The target was RsgA from Porphyromonas gingivalis, a GTPase involved in maturation of the small ribosomal subunit. The site was a surface of helices, strands and loops, where small and nonpolar side chains lay among charged ones.

Target sequence: MDGVVIKNTGSQYLVRCTDGTELYCMAKGNLRLKGIRSTNPVTVGDRVEIVPASQDGQPAYIKRIHPRRNYIIRRASNLSKESHILGANLDAAVLVCTINDPVTTTVFIDRFLATAEAYRVPVILVFNKIDCYTQEDRLQLDRLSAVYTAIGYPCCHVSAITGEGLPDLKSLLDGKLTLLAGHSGVGKSSLINALIPHADLRTGAISQAHHTGMHTTTFSQMIDFPDLSPGSALIDTPGIKGFGTLEMGEYEVSHYFPEIFAASKGCRFGNCTHTHEPGCAVLEALRRGEIAESRYISYLSILEDENAERYRPEY

Starting minibinder, 65 residues: MFFKNYKEKMKEFKEKKPEKYYLILKITDKPGTLETFFELYLKLKKNGFDSEEIKLGIFIVRELR

The two are predicted to dock like this:
């Protein structure tokens, strides 16, 4: 019987079957994903084959994970081989940001964007809390949004409190399975509740309910939009602060910055790192104001992290 | 990504929102720097374009002009 994983509790997975029934399933201990990473865990968004519970009291279990169209992995640290798959078969990801209170830095945004490019997941940037913004904040918001929009990322300006911008955001989410991300304080939970009325019972109650039985902890869940096209849903994974590191050499980092990669085609040398080389088209575009300085600073930050991982001293 | 299916997106946009589509075609100033992109962004936003429409409008002005 085929289905889609809609909730991960850590010990069991809620599967929505093709007939519309929802069954809690155990994962087989020997599940493998061929030809990609050695990670084995089932995640929300996975298409699966299940075996229903038997009359002999055998629990329902996931027999097979069908090939993924995409997925996003978060590594716990550079010292750990453990990876956490945050979602699979995604149509988009939303990064929830704020200009202030708190400040979402451009480095944080750009690292998220580069990771999503590496996993081929389209991103929508959502700037929340616009009801609190001063005129100066709105100018900064528009300047920042112009940068990301020019690169190819939609930017929505919303208030979870007033509802401003939510209809336009919902239009972008219609028909899509969308992973929702954002650091502490950006109002991610409030945004979920504003987009999907009564979702609060699931997200707020989860922190209280994780002590009340086999459903006490939810690592991730799919929350359906009742008023949008079938298949419209948000994946909420509590505790996402950022994505993992890129596992790539310095020559590949520019590929995850679309405007830097486009400019790099004009570089004199094919292995240009865009840091110091003569005839670097990226440095020229930066000088001409065609590439934002914040984007280049983020590129350098990621490139430095990749170099530090290669040459980490033993202590 | 936006650029992989832009012809299809342009057809939908022209059919659903022809007044916005023709407003874009009347824009003569090509963006090339961040300041000119910012000016174009603000012009489209002021004319009621949503985020996808702004993204498409910038693409049309940059690529078709």
């Amino acid at each position: 019987m085929d289905g889609v994983v809609i909730k991960n509790t850590g010990s069991q997975y809620l599967v929505r079957c093709t007939d519309g029934t929802e069954l809690y399933c155990m994962a087989k201990g020997n599940l493998r994903l061929k030809g990609i990473r050695s990670t084995n865990p089932v995640t929300v968004g996975d298409r699966v084959e299940i075996v229903p519970a038997s009359q002999d009291g055998q629990p329902a279990y996931i027999k097979r994970i069908h090939p993924r169209r995409n997925y996003i992995i978060r590594r716990a640290s550079n010292l750990s081989k453990e990876s956490h798959i945050l979602g699979a078969n995604l149509d988009a990801a939303v990064l929830v940001c704020t200009i202030n209170d708190p400040v979402t830095t451009t480095v944080f945004i750009d690292r998220f964007l580069a990771t999503a490019e590496a996993y081929r997941v389209p991103v929508i940037l959502v700037f929340n809390k616009i009801d609190c913004y001063t005129q100066e904040d709105r100018l900064q918001l528009d300047r920042l949004s112009a940068v990301y929009t020019a690169i190819g990322y939609p930017c929505c300006h919303v208030s979870a409190i007033t509802g401003e911008g939510l209809p336009d955001l919902k239009s972008l989410l219609d028909g899509k399975l969308t992973l929702l991300a954002g650091h502490s304080g950006v109002g991610k939970s409030s945004l979920i509740n504003a987009l999907i009325p009564h979702a609060d019972l699931r997200t707020g109650a989860i922190s209280q309910a994780h002590h009340t039985g086999m459903h006490t902890t939810t690592f991730s869940q799919m929350i359906d939009f009742p008023d949008l096209s079938p298949g419209s849903a948000l994946i909420d994974t509590p505790g996402i602060k950022g994505f993992g590191t890129l596992e790539m050499g310095e020559y590949e980092v520019s590929h995850y910055f679309p405007e830097i990669f486009a400019a790099s085609k004009g570089c004199r040398f094919g292995n240009c790192t865009h840091t110091h080389e003569p005839g670097c088209a990226v440095l020229e575009a930066l000088r001409r104001g065609e590439i934002a300085e914040s984007r280049y600073i983020s590129y350098l930050s990621i490139l430095e992290d990749e170099n530090a991982e290669r040459y980490r001293p033993e202590y | 990504m936006f650029f992989k299916n832009y012809k299809e997106k342009m057809k939908e946009f022209k059919e659903k929102k022809p007044e916005k589509y023709y407003l874009i075609l009347k824009i003569t100033d090509k963006p090339g720097t961040l300041e000119t992109f910012f000016e174009l962004y603000l012009k489209l936003k002021k004319n009621g374009f949503d985020s996808e429409e702004i993204k498409l409008g910038i693409f049309i002005v940059r690529e078709l002009r």

Nothing was measured experimentally; all structures and binding effects were computational predictions. Each design was made from the best design so far. Every substitution was in the binder, and residues numbered above 65 belong to the target.

## Design 1: Gly32→Lys and Tyr41→Ala

Gly32 lay in a loop and Tyr41 in helix 3. Their contacts were unknown, because the starting binder could not be placed reliably on the target. Predicted binding was reduced. The variant's placement was also uncertain, so no contacts could explain the result.

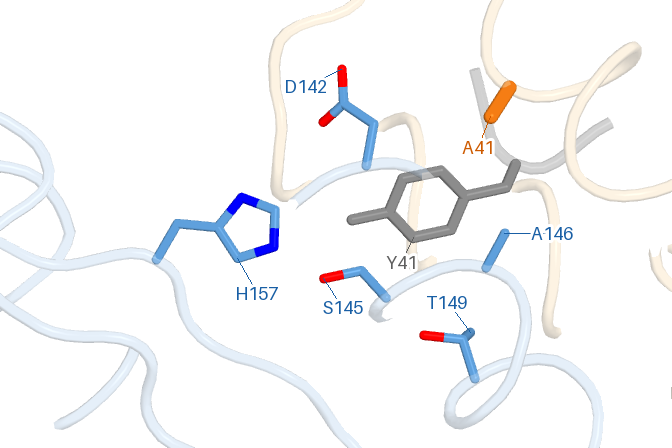
Tyr41→Ala near target Asp142, Ser145, Ala146 and His157, with the old side chain gray, the new one orange and target residues blue. Throughout, dashed lines are the polar contacts of just the one model drawn; a bond that most other predictions lack is treated as absent in the text.

## Design 2: Ile54→Lys

Ile54, in helix 4, likewise had no assignable contacts. The predicted effect of lysine was negative, and the starting design was kept. With neither version convincingly docked, the cause remained unclear.

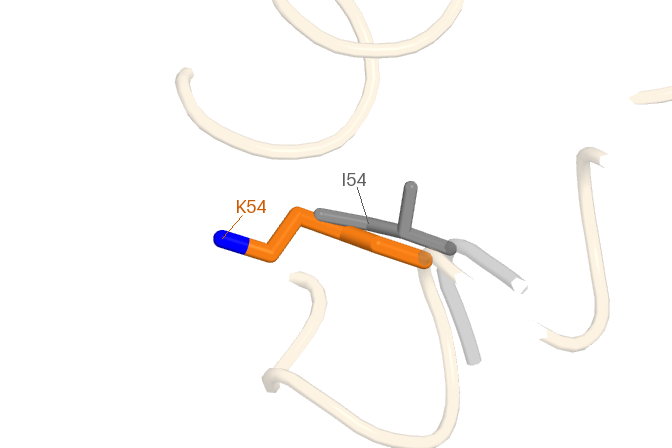
Ile54→Lys, with the old binder overlaid on the new pose and no target residue near enough to draw.

## Design 3: Leu44→Met and Lys55→Leu

Leu44 in helix 3 and Lys55 in helix 4 had no known target partners. Predicted binding was greatly improved, and both substitutions were carried forward.

The binder now adopted a defined position, with Leu55 against target Thr149, Gly152 and Pro154, while Met44 made no consistent target contact. Leucine probably suited this largely nonpolar patch better than lysine, whose charge is costly to bury, although an indirect contribution from Met44 could not be excluded.

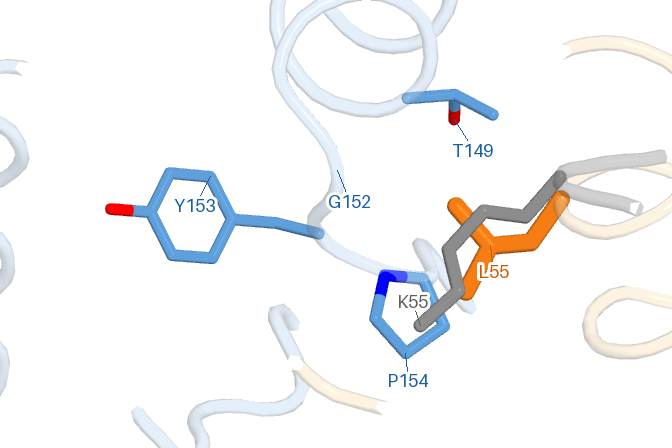
Lys55→Leu beside target Thr149, Gly152, Tyr153 and Pro154.

## Design 4: Glu35→Ala and Phe38→Arg

In helix 3, Glu35 formed a salt bridge with target Arg143, and Phe38 rested against Asp142, Arg143 and Ala146. The pair of substitutions was predicted to impair binding severely, and no reliable complex emerged. Removing a negative partner of Arg143 while adding a positive charge nearby may have compounded the loss of aromatic packing.

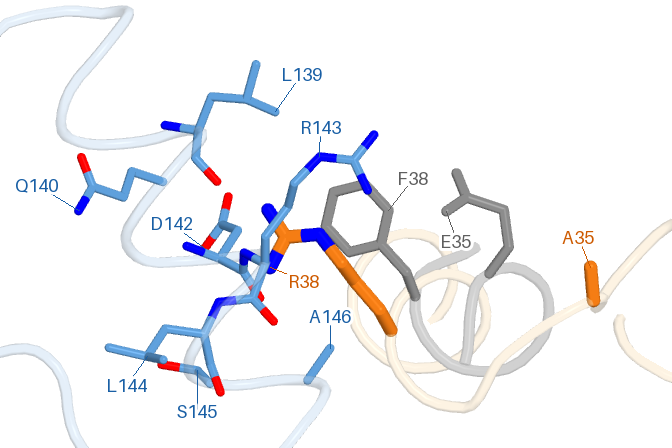
Phe38→Arg and Glu35→Ala, overlaid on the earlier pose near target Asp142, Arg143 and Ala146.

## Design 5: Phe2→Met, Thr33→Asn and Tyr41→Lys

Loop residue Phe2 lay against target Ile124, Pro154 and Leu172, while Thr33 grazed the Arg288–Glu290 stretch. Tyr41 covered Asp142, Ser145 and Ala146 and hydrogen-bonded to His157.

The predicted effect was strongly negative, leaving the binder's position unresolved. Exchanging two rigid rings for flexible chains plausibly loosened the interface, but the individual effects could not be separated.

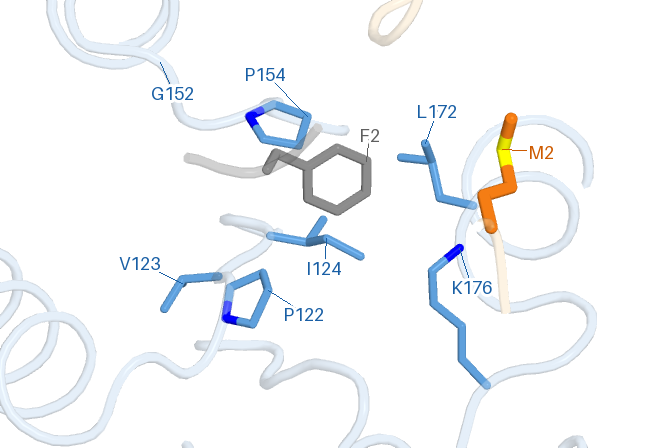
Phe2→Met, overlaid on the earlier pose near target Ile124, Pro154 and Leu172.

## Design 6: Ser51→Tyr and Leu55→Ala

Ser51, in helix 4, hydrogen-bonded to target Asp168 and the backbone of Cys155. Leu55 covered the patch around Pro154. Predicted binding was sharply reduced, and new contacts could not be assigned. Tyrosine may have been too bulky for serine's close polar fit, and alanine too short to cover leucine's patch.

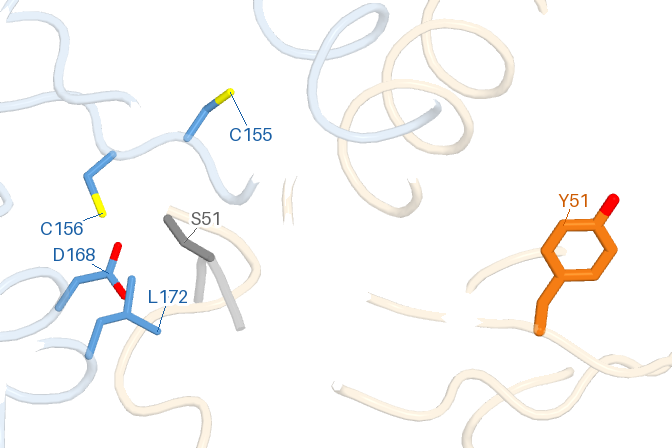
Ser51→Tyr, overlaid on the earlier pose near target Cys155, Cys156, Asp168 and Leu172.

## Design 7: Leu34→Met, Phe37→Leu and Ile54→Ala

In helix 3, Leu34 nestled against target Val147 and the Gly289–Ala292 loop, sharing a backbone hydrogen bond with Gly289, and Phe37 contacted Ala150. Ile54 only brushed Thr149.

This combination was predicted to be highly damaging, with no dependable binding arrangement. All three replacements were nonpolar, suggesting that shape and volume mattered as well as hydrophobicity.

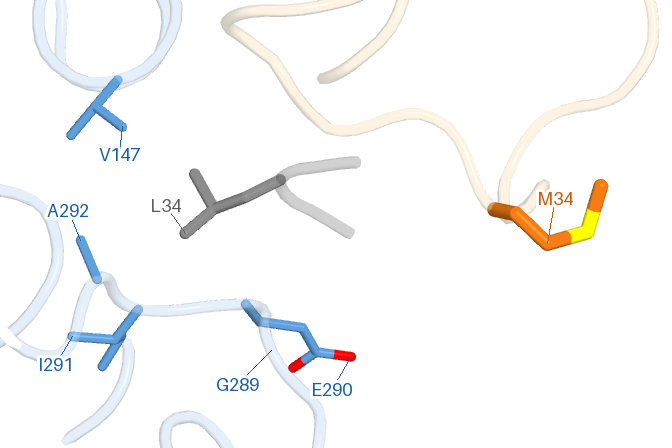
Leu34→Met, overlaid on the earlier pose near target Val147 and Gly289–Ala292.

## Design 8: Glu35→Tyr, Phe38→Gln and Phe59→Tyr

Glu35 and Phe38 both engaged target Arg143, while Phe59 in helix 4 lay against Gly152. The substitutions were predicted to impair binding greatly, and the binder could no longer be located with confidence. Glutamine may have been a poor stand-in for a flat nonpolar ring, though either new tyrosine could also have contributed.

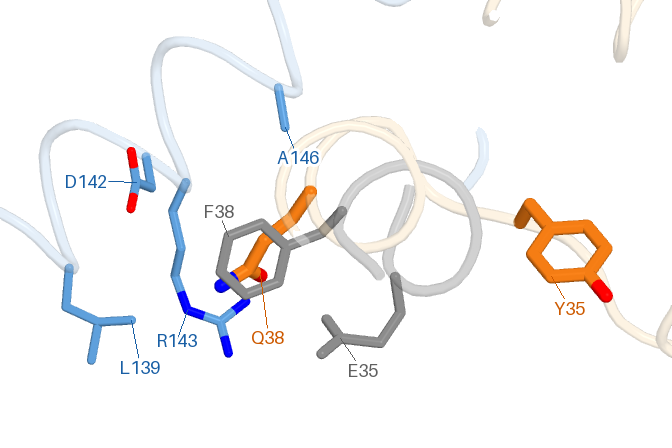
Phe38→Gln and Glu35→Tyr, overlaid on the earlier pose near target Leu139, Asp142, Arg143 and Ala146.

## Design 9: Phe38→Trp and Lys45→Asn

Phe38 leaned on the target helix bearing Asp142. Farther along binder helix 3, Lys45 formed a salt bridge with that aspartate and a hydrogen bond with His157.

Predicted binding was much reduced, without a trustworthy model of the complex. Tryptophan's larger ring may not have fitted, and the shorter, neutral asparagine could not supply a salt bridge. Either might have been responsible.

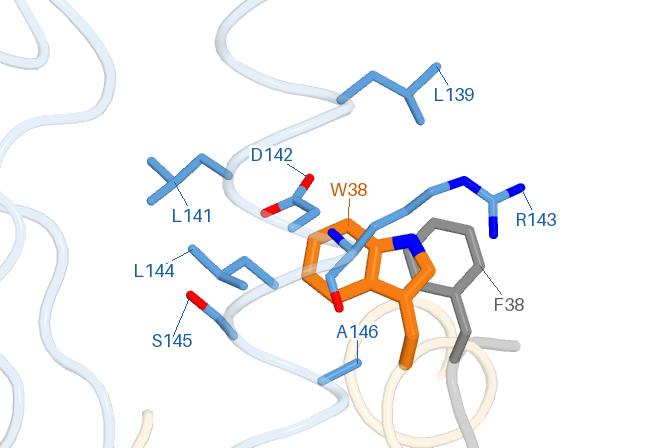
Phe38→Trp, overlaid on the earlier pose near target Leu139, Asp142, Arg143 and Ala146.

## Design 10: Asp50→Thr

Loop residue Asp50 sat close to another negative charge, target Asp168. Threonine was predicted to be advantageous, and this became the best design so far.

Thr50 made only slight contact with Asp168, and binder Phe2 gained packing against Lys176. The likely benefit was relief of charge repulsion: a substitution can help without forming a substantial contact of its own.

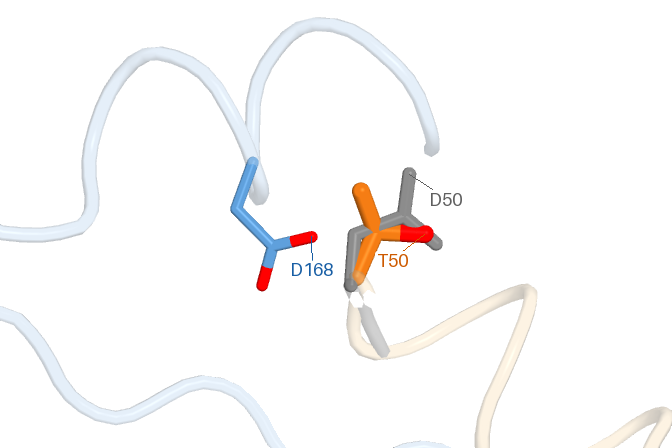
Asp50→Thr beside target Asp168.

## Design 11: Gly32→Tyr, Phe37→Ile and Ile58→Phe

Gly32 skimmed target Glu290, Phe37 contacted Ala150, and Ile58 in helix 4 met Thr149 and Ala150. The predicted effect was positive, and all three substitutions were kept.

Tyr32 hydrogen-bonded to the Ala150 backbone, Ile37 reached Ala146 as well as Ala150, and Phe58 retained its predecessor's partners. Elsewhere, Phe38 gained packing against Leu139 and Ile54 against Thr149, while Leu34 lost Val147 and Glu290, and the Glu35 salt bridge disappeared. Alanines leave a helix surface accessible, and the new side chains together may have fitted this one more closely.

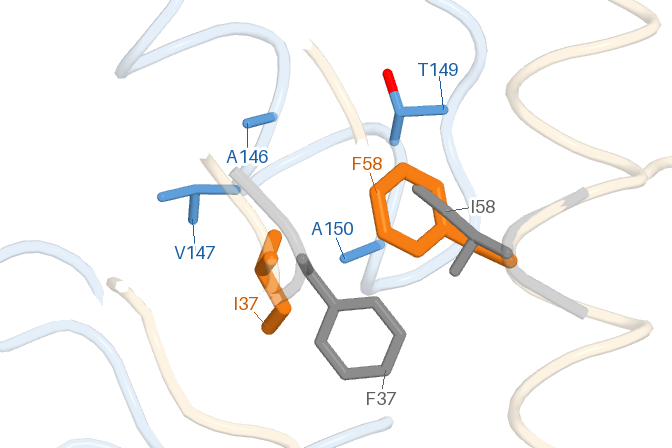
Ile58→Phe and Phe37→Ile beside target Ala146, Val147, Thr149 and Ala150.

## Design 12: Met1→Tyr and Phe58→Arg

The terminal Met1 lightly touched target Pro122, while Phe58 covered Thr149 and Ala150. Replacing both was predicted to be very damaging, and the docking became uncertain. Arginine probably brought a charge onto a patch unable to compensate for it, although its effect was not isolated.

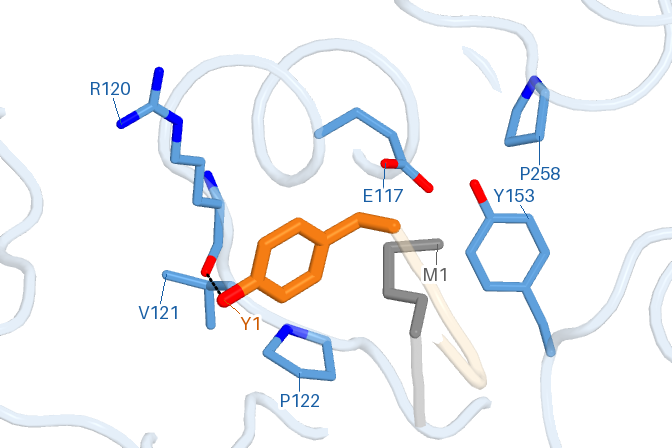
Met1→Tyr near target Arg120, Val121, Pro122 and Tyr153.

## Design 13: Ile27→Phe and Ile54→Lys

Ile27, in helix 2, had no persistent target contact, whereas Ile54 packed against Thr149. The substitutions were predicted to improve binding, and both were retained.

Phe27 also lacked a steady partner, and Lys54 only grazed Thr149. Binder Lys45 gained packing against Asp142 but lost its hydrogen bond to His157; Phe2 lost Lys176, and Glu52 lost Leu172. These shifts did not readily explain the gain. Ile54→Lys alone had reduced predicted binding in design 2, so either its effect depended on the surrounding sequence or Phe27 outweighed it.

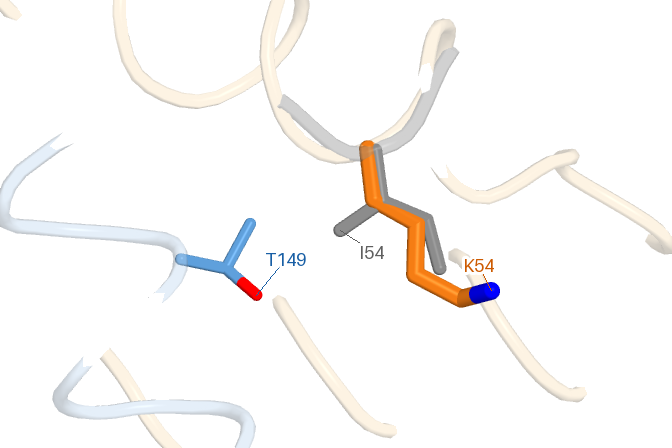
Ile54→Lys beside target Thr149.

## Design 14: Phe38→Arg

Phe38 now rested against target Leu139, Asp142 and Arg143. With arginine there, predicted binding was greatly reduced, and no well-defined complex remained. This time the loss could be assigned to position 38 alone. Despite the nearby aspartate, the surface apparently preferred a nonpolar ring, perhaps partly because Arg143 repelled an incoming positive charge.

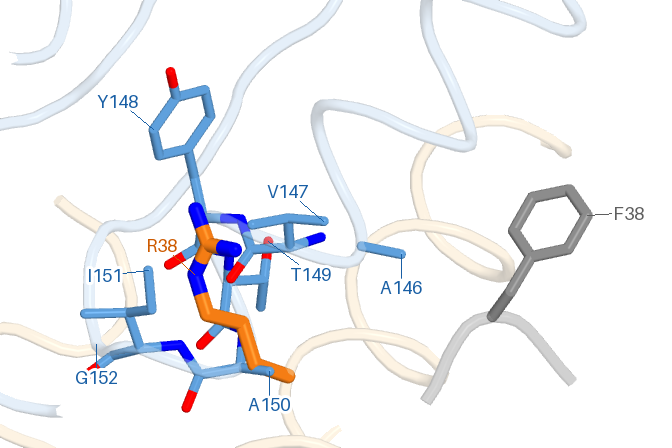
Phe38→Arg, overlaid on the earlier pose, with target residues Ala146 through Gly152.

## The best design and what the target favored

Design 13 ranked highest overall, with a confidently modelled interface and predicted binding greatly improved over the start. It carried Ile27→Phe, Gly32→Tyr, Phe37→Ile, Leu44→Met, Asp50→Thr, Ile54→Lys, Lys55→Leu and Ile58→Phe.

Final sequence: MFFKNYKEKMKEFKEKKPEKYYLILKFTDKPYTLETIFELYLKMKKNGFTSEEKLLGFFIVRELR

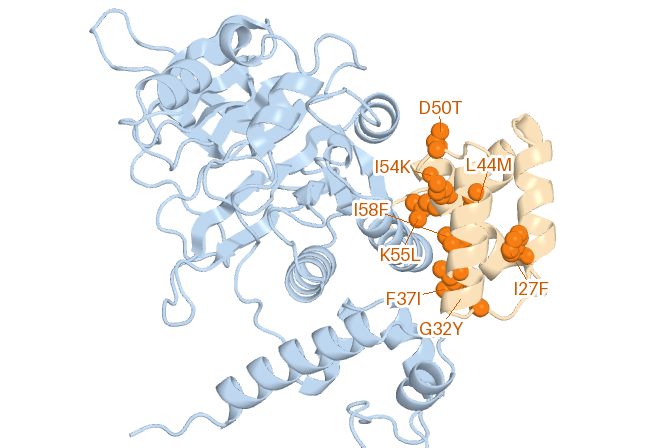
The final complex, with the target pale blue, the binder pale orange and side chains that differ from the start as orange spheres.

The predictions favored a nonpolar face on binder helices 3 and 4: Ile37 and Phe58 around target Ala150, Leu55 against Thr149, Gly152 and Pro154, and Phe38 beside Leu139 and Arg143. Phe2 and Leu34 extended this packing. Polar contacts surrounded it, with Tyr32 reaching the Ala150 backbone, Tyr41 reaching His157, positive Lys45 pairing with Asp142, and small Ser51 bonding to Cys155 and Asp168.

The clearest things to avoid for predicted binding, each tested alone, were arginine at binder position 38 and aspartate at 50. Combined substitutions argued more tentatively against charge at 55 or 58, bulk at 51, and loss of the rings at 2 and 41. Overall, the predictions favored closely fitting nonpolar side chains at the center, bordered by hydrogen bonds and charges compatible with the target's own.